Interviewer: What surface does the binder cover? The target is an archaeal PemK/MazF family toxin: MGVFKEGDIVIGKVSFADSHIFKIRPTLIIVERFTSNDFVVLYITKTSYSDEYSIPIYANDIETGHIKYIPSYVRVNKPHILPRNKLYNKVAELKEEKMKQITEVWEKYRE

The starting nanobody is: EVQLVESGGGLVQPGGSLRLSCAASGFTIRYSLMAWFRQAPGKEREFVAESYYFIPPKYGASVVGRFTMSRDDSKNTVYLQMNSLRAEDTAVYYCAAKVWGPYGSSTTYWGQGTLVTVSS

Folding the sequences together gives this model.
């Protein structure tokens, strides 16, 4: 099993706390937490929201691999914690330039 | 330039409370993983707490229930409220952050630390 890194798009399993259902979705690896084998991730969805928190991913943004829907959207205001055992296969890796764009949304209040 | 500056350390009696601050500059804390660590003399650095935007803070086993980490994005500052302090909490407390670089990878930054002494 490979090592996940920042910028990887990895299929992850998300469970809802008050139900017996789960969703399997692509997630973008943002950062590994300091003291645990788990990751902060952002959901990737085919739905575009009319707000500043949806960043589109086009085919040209992908360094390696593929995602099912083009464009797909990263929701920067929807971070989640997934342990390593809820992250399955890496399907794609974003180009460094796209990761920069995603992180720049978060520096909006800089200066 | 990324800087983290801790403050609020001092001498406090057992059972007392103290609030630490970590003022960040050169990046916004809103979407950065922020953390507190501590190091007692002769011991390894120990995880205390970490926080990410929209995600409940996580605490080390030795401090859970007594310490609370919080953030004030408008002041670009994180806090550590320390209650029910014990002699074993005596340490230098460090703020840490994983800050995104220009190419989408993160770098870990550390503050200089603030000393907390719990003594009667």
């Amino acid at each position: 099993m490979g090592v996940f890194k920042e910028g990887d798009i990895v299929i992850g399993k998300v469970s809802f706390a008050d139900s017996h259902i789960f969703k399997i979705r692509p997630t973008l690896i943002i950062v590994e937490r300091f003291t645990s084998n788990d990751f902060v991730v952002l959901y990737i969805t085919k739905t575009s929201y009319s707000d500043e928190y949806s960043i589109p991913i086009y085919a040209n943004d992908i360094e390696t691999g593929h995602i099912k829907y083009i464009p797909s959207y990263v929701r920067v205001n929807k971070p989640h914690i997934l342990p390593r055992n809820k992250l399955y296969n890496k399907v794609a890796e974003l180009k460094e330039e796209k990761m920069k764009q995603i992180t720049e949304v978060w520096e909006k209040y800089r200066e | 330039e990324v800087q983290l500056v801790e403050s609020g350390g001092g001498l406090v009696q057992p059972g007392g409370s103290l609030r630490l601050s970590c003022a960040a500059s050169g990046f916004t804390i809103r979407y950065s993983l922020m953390a507190w660590f501590r190091q007692a003399p002769g011991k390894e650095r120990e995880f205390v707490a970490e926080s990410y935007y929209f995600i409940p803070p996580k605490y080390g086993a030795s401090v859970v229930g007594r310490f609370t980490m919080s953030r004030d994005d408008s002041k670009n500052t994180v806090y550590l409220q320390m209650n029910s302090l014990r002699a074993e909490d005596t340490a230098v407390y460090y703020c840490a952050a994983k800050v995104w670089g220009p190419y989408g990878s993160s770098t870990t930054y550390w503050g200089q630390g603030t000393l907390v002494t719990v003594s009667s």

Designer: It covers the target's R33–F34 loop, a hydrophobic patch including V31, V40, P79 and I81, and the helix from E96 to E107, with E6 alongside. Numbering is sequential along each chain, with no antibody scheme. Every structure and binding effect here is computed rather than measured.

Interviewer: Take I to R at position 55 with Y to R at 103. The binder's I55 rests on the target's P79, H80 and I81, and its Y103 on E96. How well does this mutant bind?

Designer: Probably less well than the start. R55 keeps only the target's I81, and R103 hardly reaches E96. A charge may suit that hydrophobic patch poorly, though either substitution could be responsible.

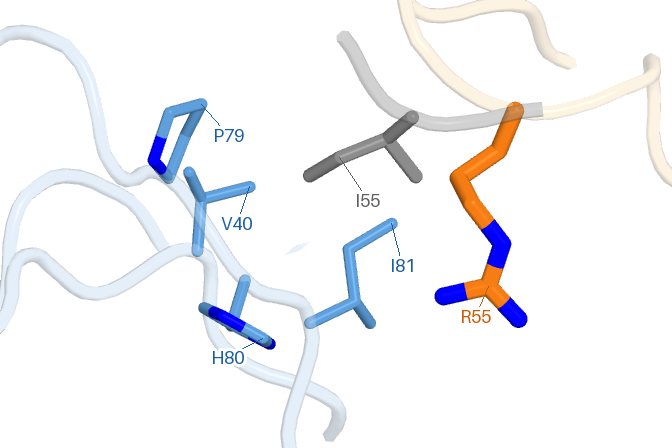
I to R at position 55 by target V40, P79, H80 and I81, with old side chains gray, new ones orange and target residues blue. The close-ups each come from a single predicted structure, whose polar contacts are dashed; only those that persist from model to model count as bonds in the text.

Interviewer: Now I to W at 55, with G to D at 101, which has no steady contact. Is binding gained or reduced?

Designer: Reduced, by prediction. The mutant has no reliable pose, so contacts can't explain it.

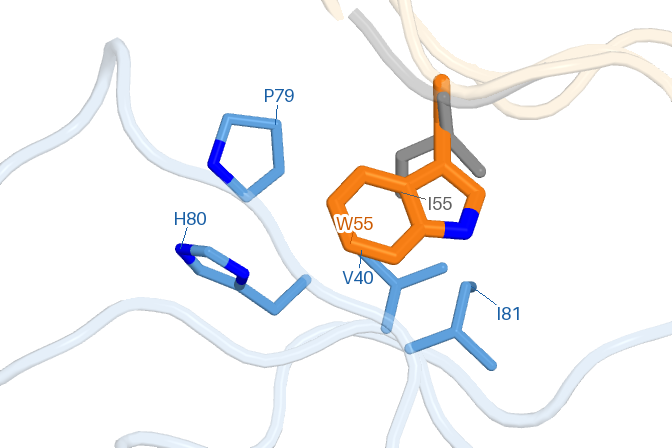
I to W at position 55 by target V40, P79, H80 and I81.

Interviewer: Is Y to M at 31 with S to K at 105 deleterious? Y31 lies against the target's W106, and S105 grazes its E6.

Designer: No, it is predicted to be neutral. M31 and K105 make the same contacts, so the aromatic ring seems dispensable.

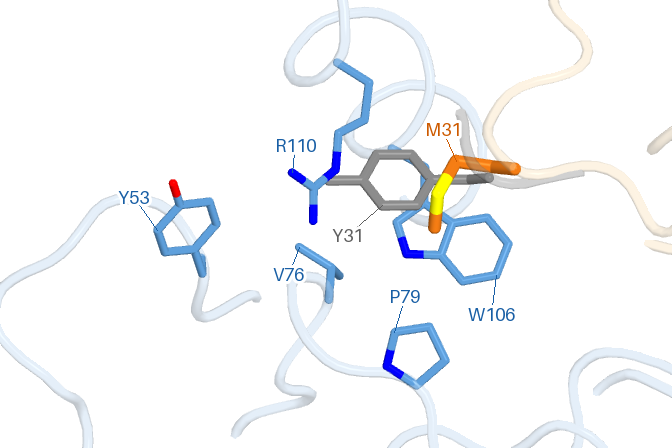
Y to M at position 31 by target Y53, V76, P79, W106 and R110.

Interviewer: K98 touches the target's V31 and F34 and hydrogen-bonds to its E32 backbone. How well does K to R at 98 bind?

Designer: Probably about as well as the start. Arginine gives up V31 but keeps F34 and the hydrogen bond, which either basic side chain can donate.

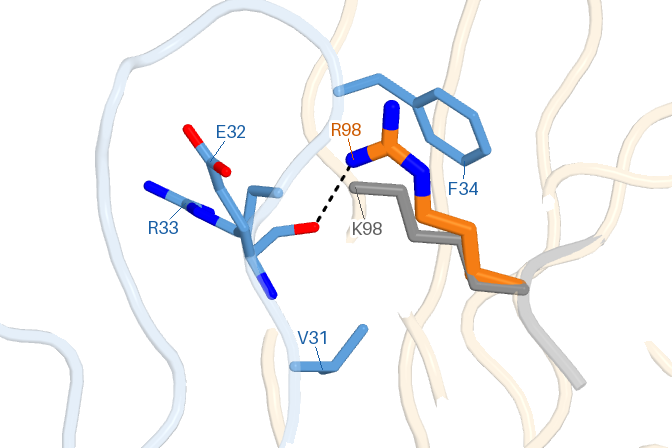
K to R at position 98 by target V31, E32, R33 and F34.

Interviewer: T28 sits against the target's E107. Is binding gained or reduced with T to N at 28?

Designer: Neither, in the predictions. Asparagine, also small and polar, makes the same contact.

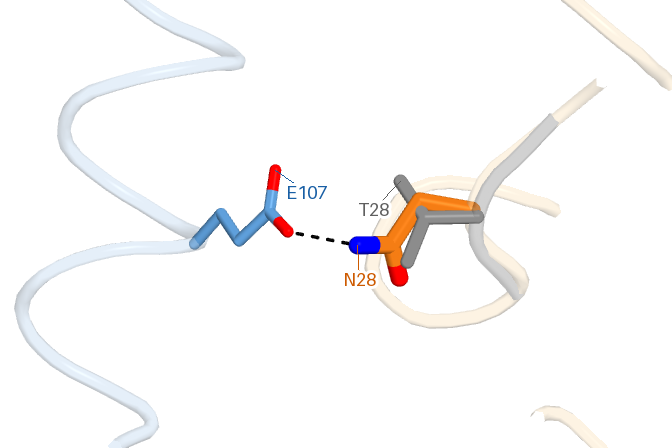
T to N at position 28 by target E107.

Interviewer: Consider E to N at 50 with G to D at 104. E50 salt-bridges the target's R33 and hydrogen-bonds to its F34 backbone, while G104 skims its E6, E96 and M99. Is this deleterious?

Designer: Yes, severely, by prediction, and no dependable pose emerges. Removing a salt bridge and putting an acid near glutamates are both plausible causes.

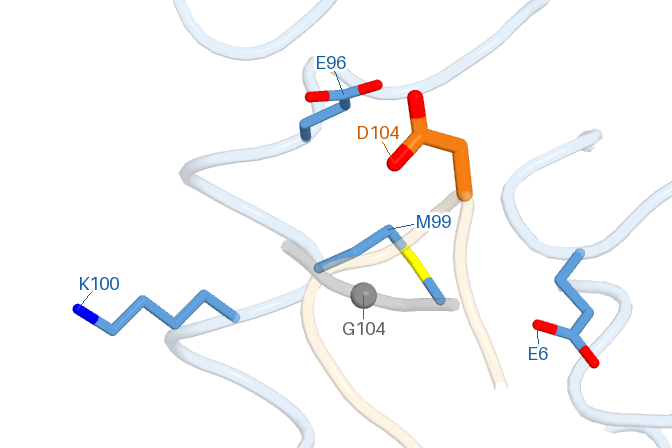
G to D at position 104 by target E6, E96, M99 and K100.

Interviewer: Next is Y to I at 31 with W to R at 100. Y31 meets the target's W106, and W100 its E6, I30, M99 and T103. How well does this bind?

Designer: Probably better, making it the best design so far. I31 packs against the target's T103, and R100 forms salt bridges with E6 and E96. Matching that acidic patch is a likely reason, though the substitutions aren't separated.

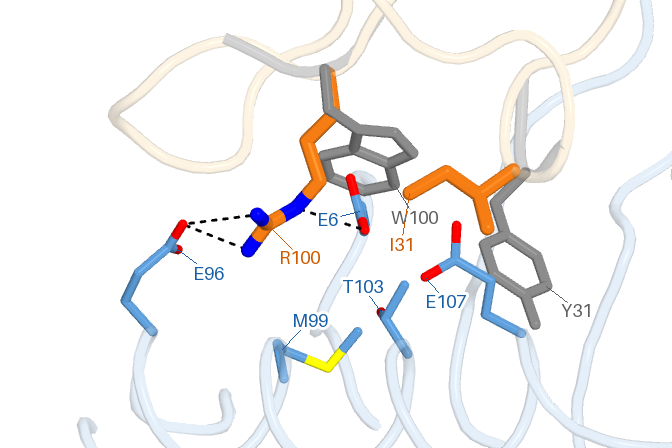
W to R at position 100 and Y to I at 31 by target E6, E96, M99, T103 and E107.

Interviewer: From there, take I to F at 31 with Y to K at 52. I31 touches the target's T103, and Y52 its V31, V40 and W106. Is binding gained or reduced?

Designer: The prediction is reduced. F31 finds no steady partner, K52 retains only V31, and the binder's R100 loses its bridge to E96. Lysine may be a poor replacement for a ring on this hydrophobic surface.

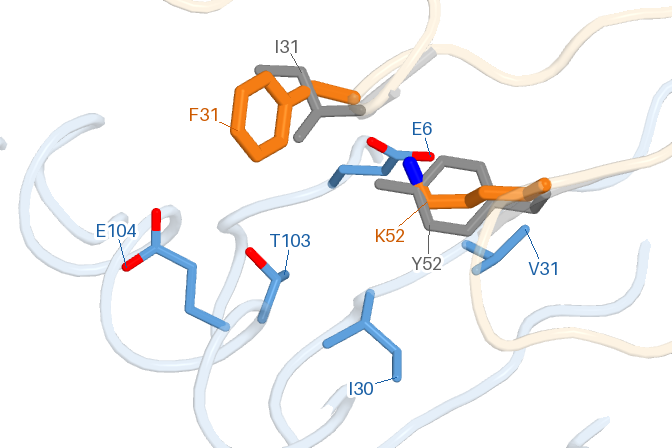
Y to K at position 52 and I to F at 31 by target E6, I30, V31, T103 and E104.

Interviewer: Is Y to R at 53 with K to T at 58 deleterious? Y53 leans on the target's W106. K58 hydrogen-bonds to its S36 and lies against its R33.

Designer: No, it is predicted to be advantageous, and becomes the best design so far. R53 hydrogen-bonds to the target's backbone at W106 and Y109, where the helix ends. T58 hydrogen-bonds to R33, replacing a pairing of like charges. Either or both may help.

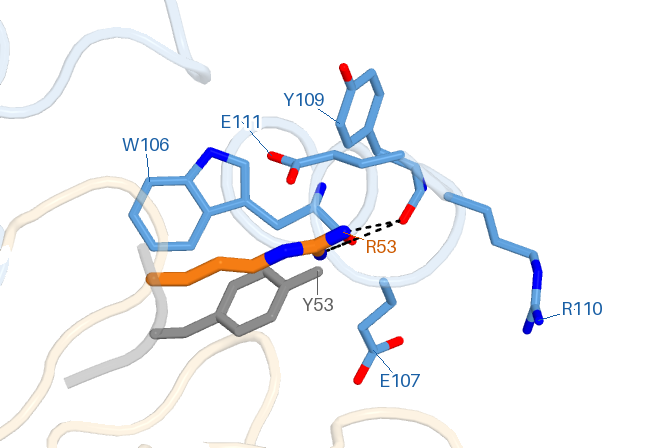
Y to R at position 53 by target W106, E107, Y109, R110 and E111.

Interviewer: Y103 only brushes the target's E96, and T107 has no steady partner. How well does Y to S at 103 with T to I at 107 bind?

Designer: Probably about as well as the best design so far. S103 grazes the target's K5 and E96, and I107 stays unengaged, so both seem peripheral.

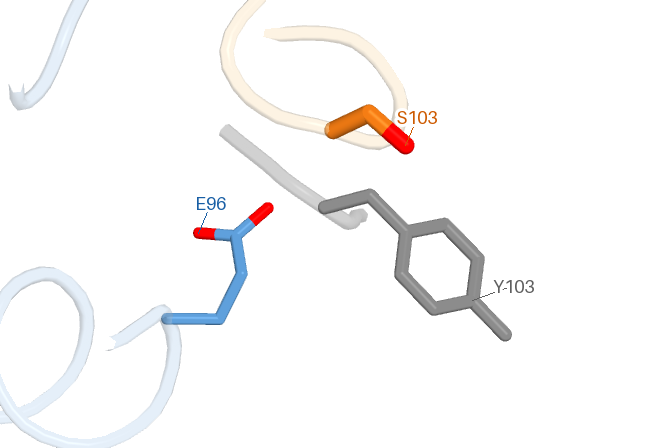
Y to S at position 103 by target E96.

Interviewer: S106 hydrogen-bonds to the target's E6. Is binding gained or reduced with S to I at 106?

Designer: Neither; predicted binding is unchanged. Isoleucine packs against E6 instead, suggesting that hydrogen bond is replaceable.

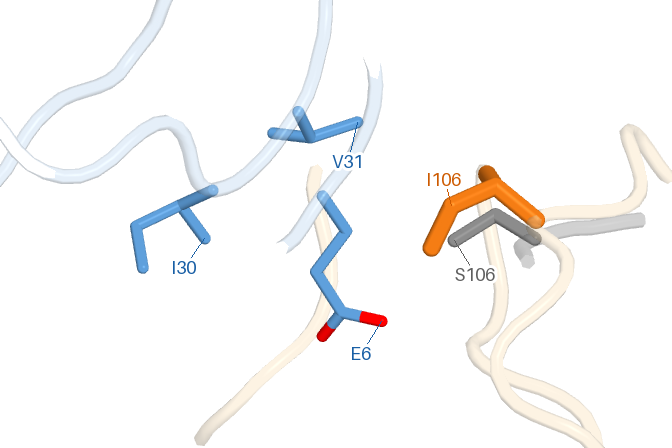
S to I at position 106 by target E6, I30 and V31.

Interviewer: Is I to N at 31 with R to F at 100 deleterious? I31 now contacts the target's T103, W106 and E107, while R100 bridges E6 and E96 and touches M99.

Designer: Yes, the predicted loss is large. N31 keeps only E107, and F100 lies on the target's I30 and V31, without salt bridges. That fits a preference for a positive charge over a ring at 100, but lost packing at 31 could matter too.

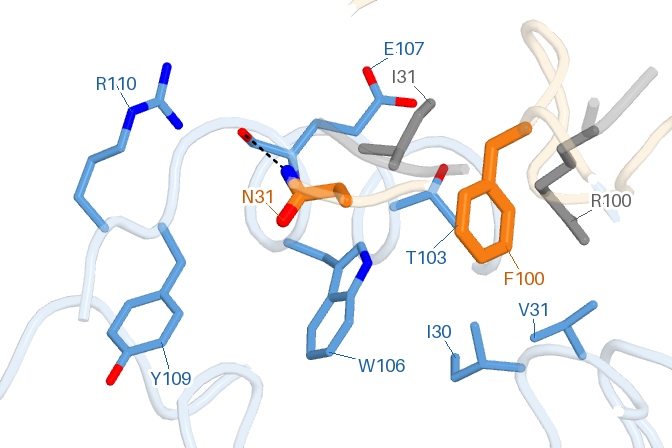
R to F at position 100 and I to N at 31 by target I30, V31, T103, W106, E107, Y109 and R110.

Interviewer: R30 sits near the target's like-charged R110, and A97 scarcely touches its F34. How well does R to Y at 30 with A to W at 97 bind?

Designer: Probably far less well. Y30 packs on the target's E107 and R110 and hydrogen-bonds to its Y109 backbone, but the binder's R53 loses its backbone hydrogen bonds. W97 has no steady contact. Tyrosine may displace R53, or tryptophan may distort CDR3.

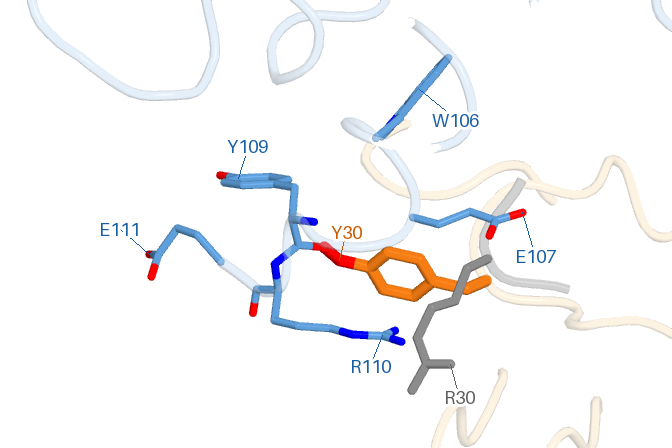
R to Y at position 30 by target W106, E107, Y109, R110 and E111.

Interviewer: S105 just reaches the target's E6. Is binding gained or reduced with S to R at 105?

Designer: Neither, by prediction. R105 settles on no partner. As with lysine here, being near an acid apparently isn't enough.

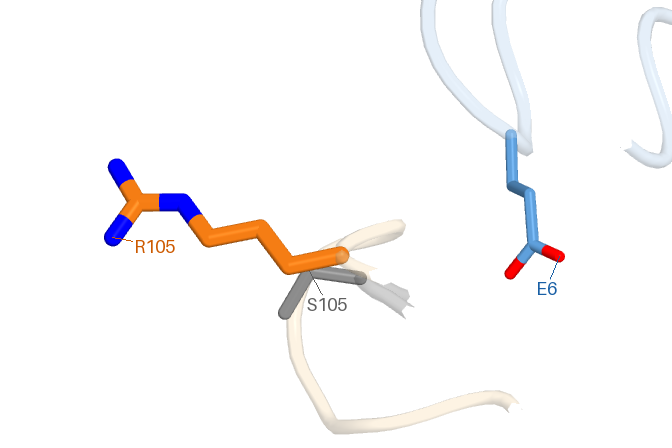
S to R at position 105 by target E6.

Interviewer: F54 packs against the target's N77, P79, W106, Y109 and E111. Is F to G at 54 deleterious?

Designer: No, the predicted advantage is large, and this becomes the best design so far. G54 barely meets P79, but the binder's R30 gains hydrogen bonds to the target's E107 and Y109 backbone and packs on R110. The ring may have obstructed a closer fit, or glycine may ease the CDR2 turn.

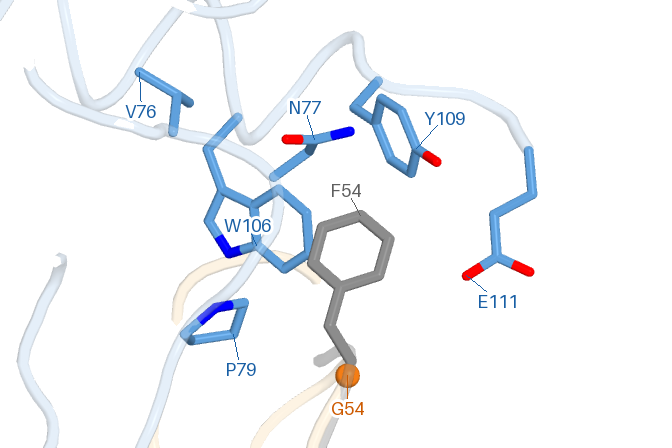
F to G at position 54 by target V76, N77, P79, W106, Y109 and E111.

Interviewer: Take Y to H at 52 with G to A at 104. Y52 contacts the target's V40, P79 and W106, hydrogen-bonding to the last, and G104 skims its E6 and E96. How well does this bind?

Designer: Probably much less well. H52 keeps V40 and W106 but loses P79 and the hydrogen bond, while A104 grazes the target's K5 and E6. Histidine may be too short, or the loop may need glycine.

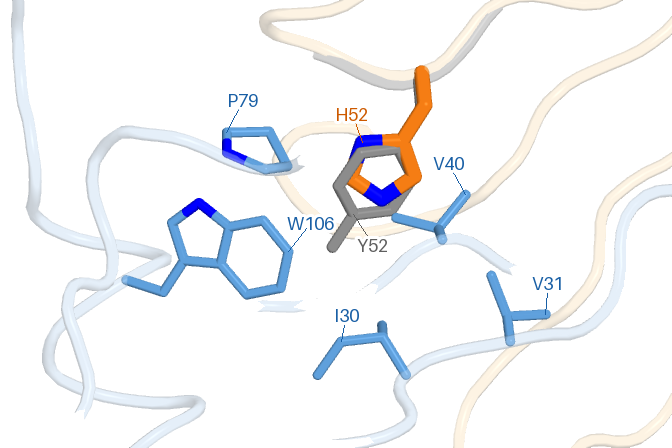
Y to H at position 52 by target I30, V31, V40, P79 and W106.

Interviewer: R53 hydrogen-bonds to the target's W106 and Y109 backbone, packs on W106 and lies near R110. Is binding gained or reduced with R to L at 53?

Designer: Sharply reduced, by prediction. L53 packs on W106 and R110, but its side chain cannot hydrogen-bond, and the binder's R30 also loses its bond to Y109. With the earlier tyrosine, this suggests backbone bonding matters more here than packing.

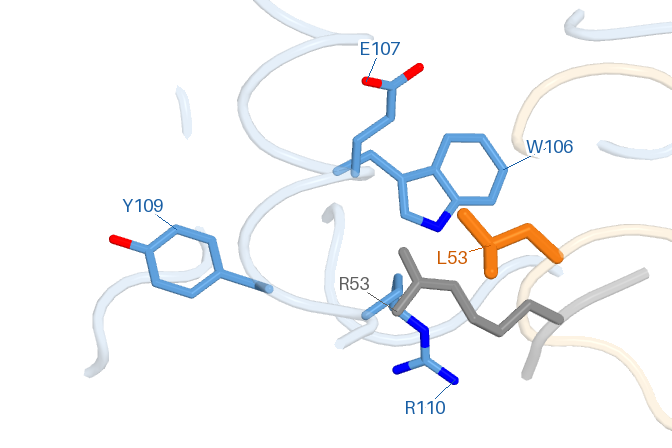
R to L at position 53 by target W106, E107, Y109 and R110.

Interviewer: Which design is best overall?

Designer: The one carrying I31, R53, G54, T58 and R100. It is predicted to bind far better than the start, with a confidently modelled interface: EVQLVESGGGLVQPGGSLRLSCAASGFTIRISLMAWFRQAPGKEREFVAESYRGIPPTYGASVVGRFTMSRDDSKNTVYLQMNSLRAEDTAVYYCAAKVRGPYGSSTTYWGQGTLVTVSS

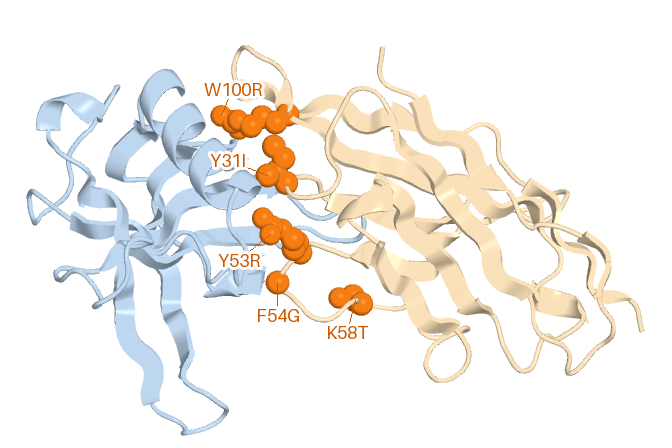
The final complex, with the target pale blue, the binder pale orange and side chains that differ from the start as orange spheres.

Interviewer: What does this target want from a binder?

Designer: The predictions favor arginine at binder position 53, joined by R30, bonding to the backbone where the target's helix ends, and glycine at 54. They also favor R100 between the target's E6 and E96, E50 and an uncharged T58 at its R33, and I31, Y52 and I55 on its hydrophobic surfaces, although that evidence comes from paired substitutions. The target's F34 stays enclosed by binder residues including L33, A35, F37, A96 and K98.

Positions 28, 103, 105, 106 and 107 look tolerant. The predictions argue against leucine at 53 and phenylalanine at 54 and, less certainly, against charge at 52 or 55, bulk at 55 or 97, a ring at 100, and replacing G104.